Student: The target is a PRC-barrel domain-containing protein from Halobacteria, with this sequence: MTVELSKGDREKTVVSGNERIGVVTDVRGGRAYVDPEWDNVDEGLRETLDWTEDDDAHTVEESAFATAQNDELRLRSDLF

The starting design is a 75-residue minibinder: SSAEELEELKEDLRRNRDQDIFLIRRNQKALAAVQASGDSSPESQELIARLKVRIARFKVILQELMVKQREAAAQ

How does it sit on the target?

Tutor: The calculation cannot place this helical binder with any certainty. All the structures and binding changes we discuss are computed predictions, not experimental observations.

Student: Each variant mutates the best binder so far, the incumbent. What about D20→N with R26→N, both in helix 1?

Tutor: Neither original residue has a partner we can assign. The pair is disfavored by the calculation. This variant has no reliable placement either, so contacts cannot say why.

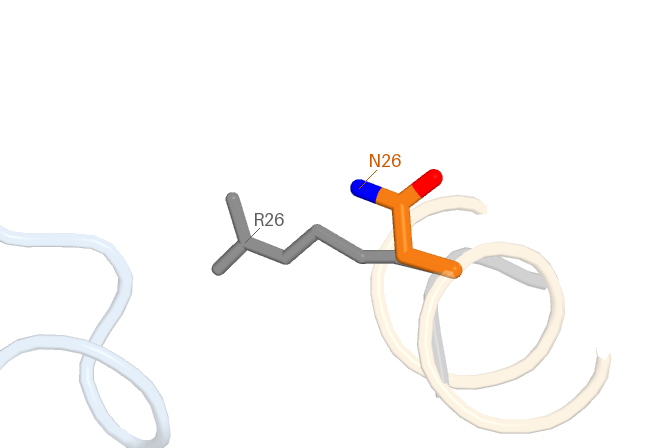
R26→N, with the old binder laid onto the new pose (old side chain gray, new orange); target residues, blue in close-ups, are too distant to draw here. Each close-up shows one of several predicted models, with close polar atoms joined by dashes; some don't hold up in repeat predictions, and the text doesn't count them.

Student: And D12→E with R26→G, on the same helix?

Tutor: Again there are no dependable contacts to start from. The calculation disfavors this pair too, and the start remains the incumbent. Glycine may destabilize the helix, but the placement stays uncertain and the two effects cannot be separated.

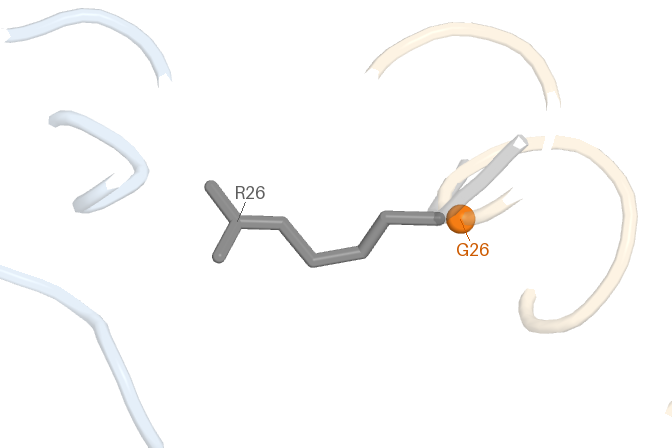
R26→G, with the old binder laid onto the new pose and no target residue near enough to draw.

Student: What does reversing a charge in helix 1, R15→E, do?

Tutor: R15 has no assignable partner. The mutation is strongly favored and is carried forward. The binder now takes a definite position, with E15 forming a salt bridge to target R28. Probably the old arginine repelled that positive strand residue.

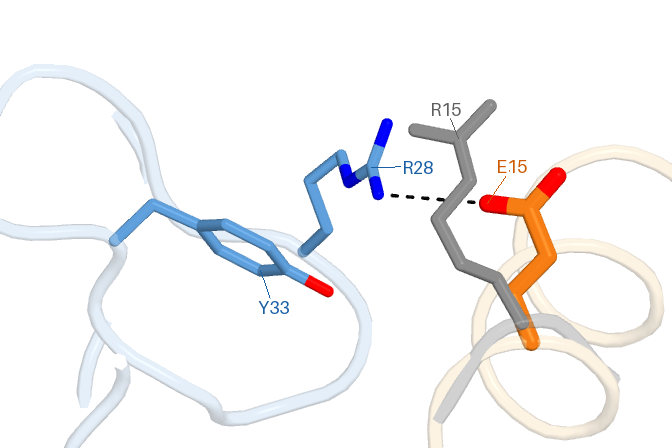
R15→E beside target R28 and Y33.

Student: Suppose we add D12→Y and N16→E.

Tutor: Binder D12 rests against target R28. Binder N16 hydrogen-bonds to the target's R28 backbone and Y33, and lies against target R31, bonding to it through the backbone too. This variant is heavily disfavored. It loses its defined placement, perhaps because added bulk and charge upset that polar network, though either mutation could be responsible.

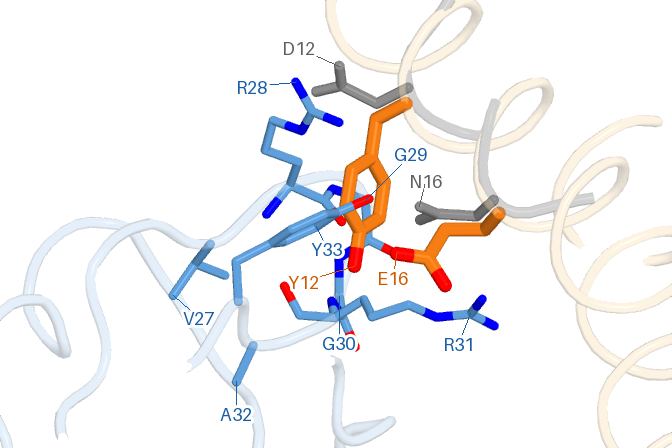
N16→E and D12→Y laid onto the earlier design's pose, near target residues including R28, G29, R31 and Y33.

Student: How about E15→F with N16→A?

Tutor: Those replace the bridge to target R28 and the asparagine's hydrogen bonds. The calculation disfavors the combination. F15 leans on target R28 and Y33, while A16 only grazes the surface. Elsewhere, salt bridges to target K7 and E61 appear and one to E62 disappears. The lost hydrogen bonds are a plausible cost.

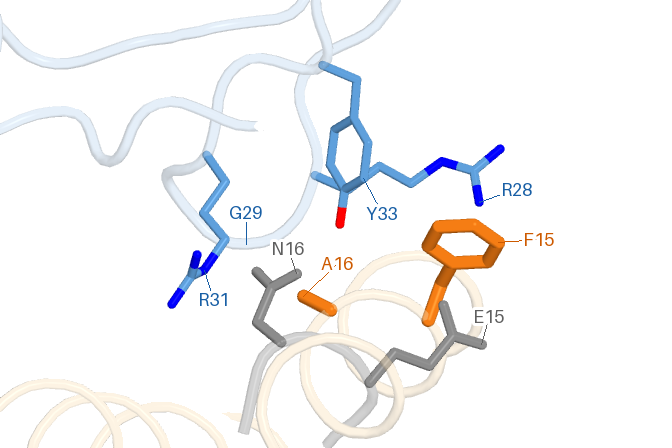
N16→A and E15→F with target R28, G29, R31 and Y33.

Student: What happens with Q19→I, one turn along helix 1?

Tutor: Q19 just brushes target R31, Y33, A57 and T59. Isoleucine is strongly disfavored in this incumbent, and the binder can no longer be placed reliably. Such light contacts do not explain so large an effect.

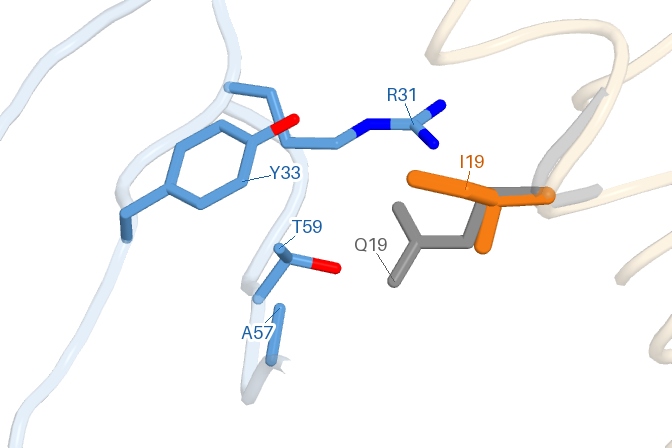
Q19→I laid onto the earlier design's pose, with target R31, Y33, A57 and T59.

Student: And R54→Y, in helix 2?

Tutor: R54 lies against target E47 and D50, hydrogen-bonding to the backbone of the first and forming a salt bridge with the second. Tyrosine is disfavored by a wide margin. No dependable placement remains, likely because a neutral ring cannot replace a flexible, positive side chain beside these acids.

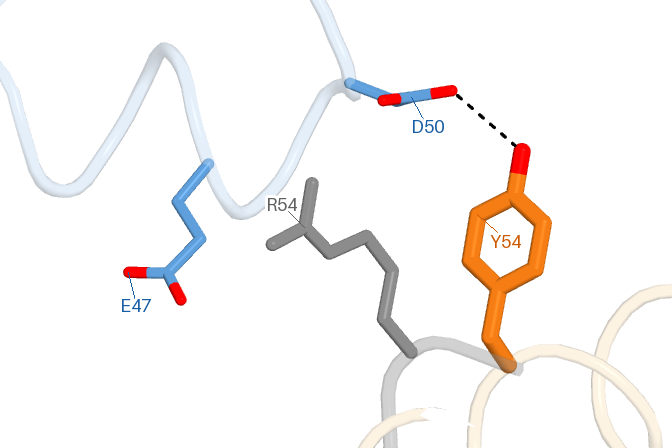
R54→Y with target E47 and D50.

Student: What about the same substitution nearby, R50→Y?

Tutor: Binder R50 forms a salt bridge with target E47. The calculation disfavors the mutation. Y50 hydrogen-bonds to that glutamate's backbone, which apparently does not repay the lost charge pairing.

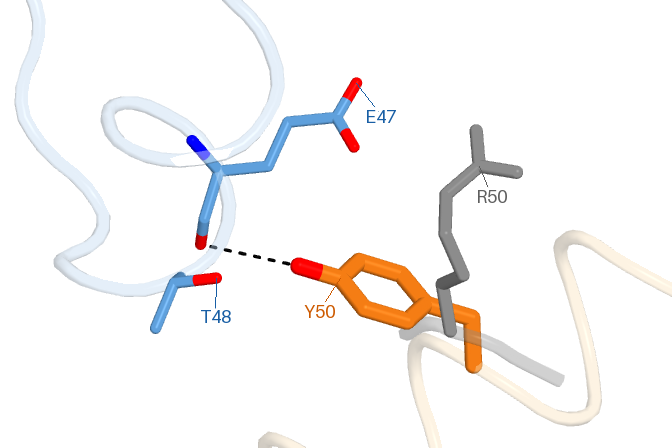
R50→Y with target E47 and T48.

Student: Back in helix 1, how does L23→K fare?

Tutor: L23 hardly reaches target D50. Lysine is favored, so it joins E15 in the incumbent. K23 lies against target D50 and hydrogen-bonds to the backbone there and at L49, while binder Q19 gains a hydrogen bond to target Y33. Lysine's amine probably suits these backbone oxygens, to which leucine's side chain can donate nothing.

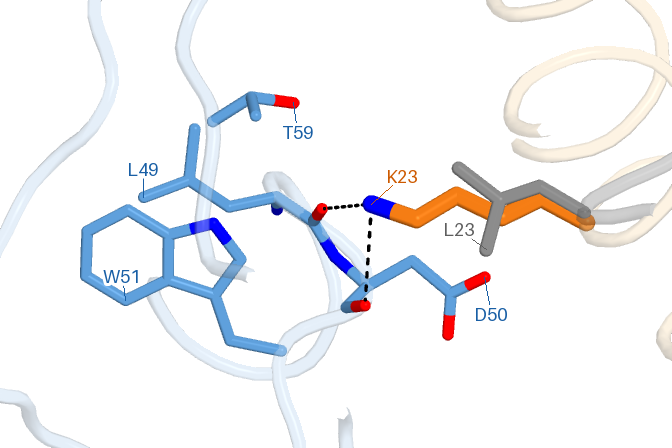
L23→K with target L49, D50, W51 and T59.

Student: What does E15→F do by itself?

Tutor: It gives up the salt bridge to target R28. The calculation is essentially indifferent, and E15 stays. F15 settles against target Y33, while binder Q19 loses its bond to that ring. Packing may substitute for the bridge, so removing arginine may be what matters most here. This also points to N16→A as the liability in the earlier pair, although the background differs.

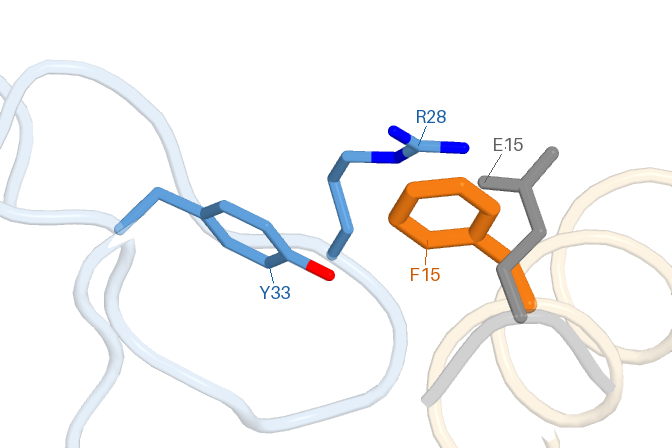
E15→F with target R28 and Y33.

Student: And D20→E, which adds one methylene?

Tutor: D20 makes a salt bridge with target R31. The longer acid is disfavored. It keeps the bridge, and binder N16 and Q19 gain hydrogen bonds, but binder K23 loses its backbone bonds and R54 its packing against target D50. The extra length may shift the binder away from that loop.

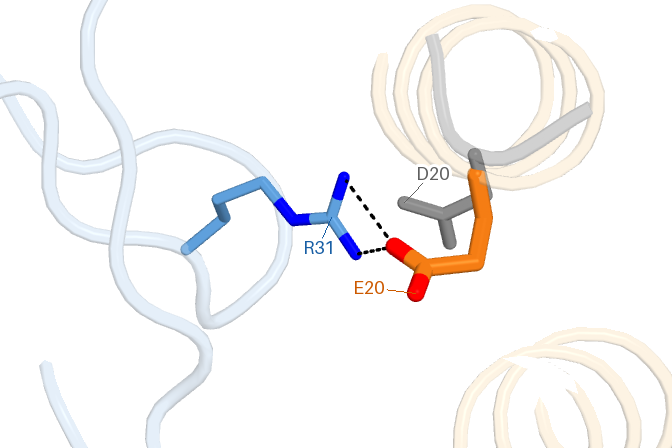
D20→E with target R31.

Student: What about Q19→S?

Tutor: In this incumbent Q19 hydrogen-bonds to target Y33. Serine is neither favored nor disfavored, and is not kept. It makes no lasting target contact, and binder K23 loses its backbone bonds. Those bonds alone therefore seem insufficient to explain the effects of L23→K or D20→E.

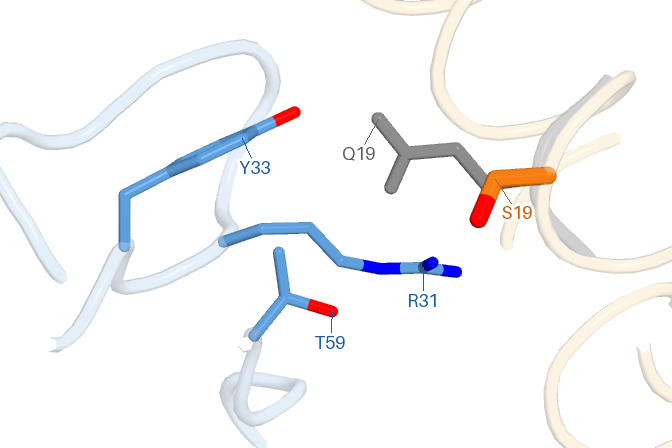
Q19→S with target R31, Y33 and T59.

Student: How about Q19→I together with L65→T in helix 2?

Tutor: Q19 has its bond to target Y33, and L65 only skims target R31. The calculation favors the pair, and both are carried forward. I19 packs against the tyrosine, while T65 hydrogen-bonds to the arginine, plausibly a better match for a hydroxyl than for leucine. Neither gets sole credit. Compared with the earlier Q19→I variant, both K23 and T65 are new, so isoleucine's effect appears to depend on context.

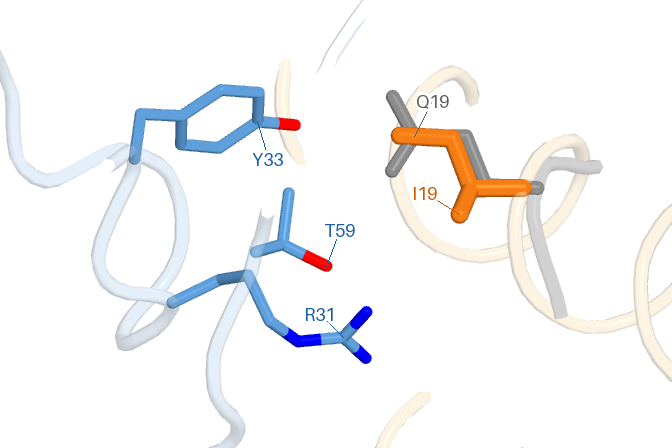
Q19→I with target R31, Y33 and T59.

Student: What does D12→E do alone?

Tutor: D12 now both lies against target R28 and forms a salt bridge with it. The variant comes out about level, so D12 stays. E12 retains those contacts, adding a bridge to target K7 and a hydrogen bond to the target's G29 backbone. The cost of ordering a longer side chain may offset these gains.

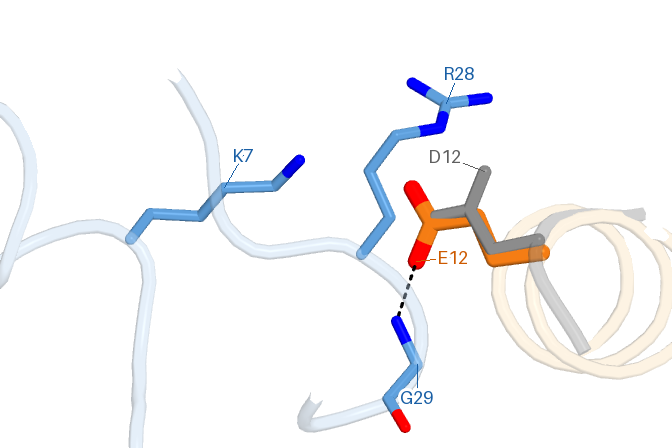
D12→E with target K7, R28 and G29.

Student: And R54→K?

Tutor: Here R54 hydrogen-bonds to the target's E47 backbone and rests on D50. The calculation has no real preference, and arginine remains. K54 loses the backbone bond but keeps the packing and makes a salt bridge with target D50. Set beside tyrosine, this suggests that a flexible positive side chain is what counts.

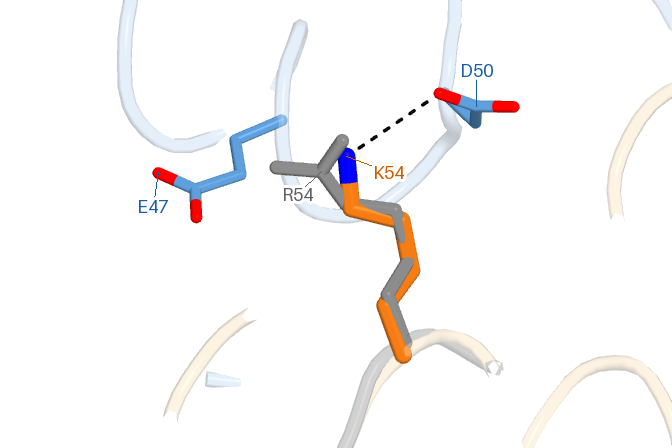
R54→K with target E47 and D50.

Student: What about R26→M with R50→S?

Tutor: Binder R26 forms salt bridges with target D50 and D55, and binder R50 with target E47. This variant is disfavored. M26 finds no consistent partner and S50 scarcely reaches the glutamate. Binder K23 picks up bridges to both aspartates but loses its bond to the target's L49 backbone. Removing positive charge from this acidic region probably hurts, though each mutation's share is unknown.

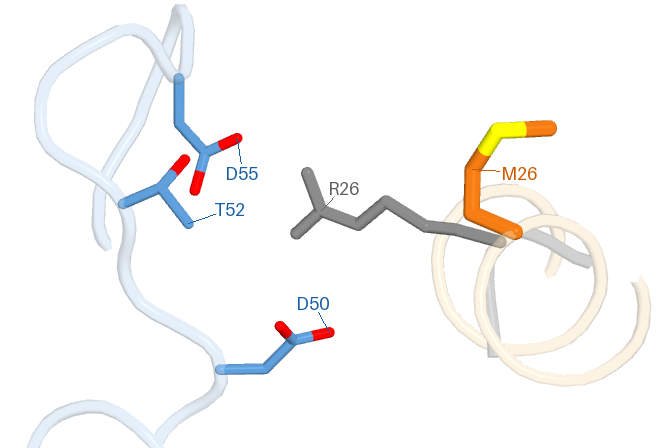
R26→M with target D50, T52 and D55.

Student: Which design is best overall?

Tutor: The one carrying R15→E, Q19→I, L23→K and L65→T. It is strongly favored over the start and has a confidently predicted interface. Its sequence is: SSAEELEELKEDLRENRDIDIFKIRRNQKALAAVQASGDSSPESQELIARLKVRIARFKVILQETMVKQREAAAQ

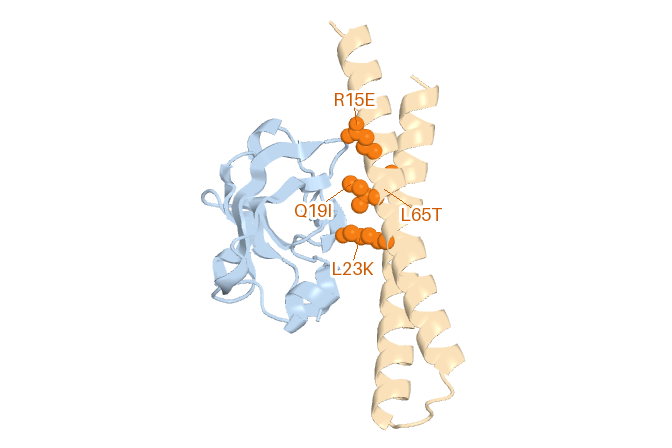
The whole final complex, with the target pale blue, the binder pale orange and side chains that differ from the start as orange spheres.

Student: So what does this target want from a binder?

Tutor: The predictions favor matching two oppositely charged regions. Facing the target strands that carry R28, R31 and Y33, they favor either acid at binder position 12, glutamate or phenylalanine at 15, hydrogen-bonding asparagine at 16 and the short aspartate at 20. Hydrophobic I19 and polar T65 are favored together when the binder also has K23.

Facing target E47, D50 and D55, they favor long, positive side chains on the binder: K23, R26, R50, and arginine or lysine at 54. Binder R57 and K68 add modelled salt bridges to target E61 and E62, though no variant tests them.

The predictions argue against arginine at binder position 15, a longer acid at 20 and tyrosine at 50 or 54. Less certainly, because the mutations come in pairs, they also argue against replacing the binder's N16 or R26.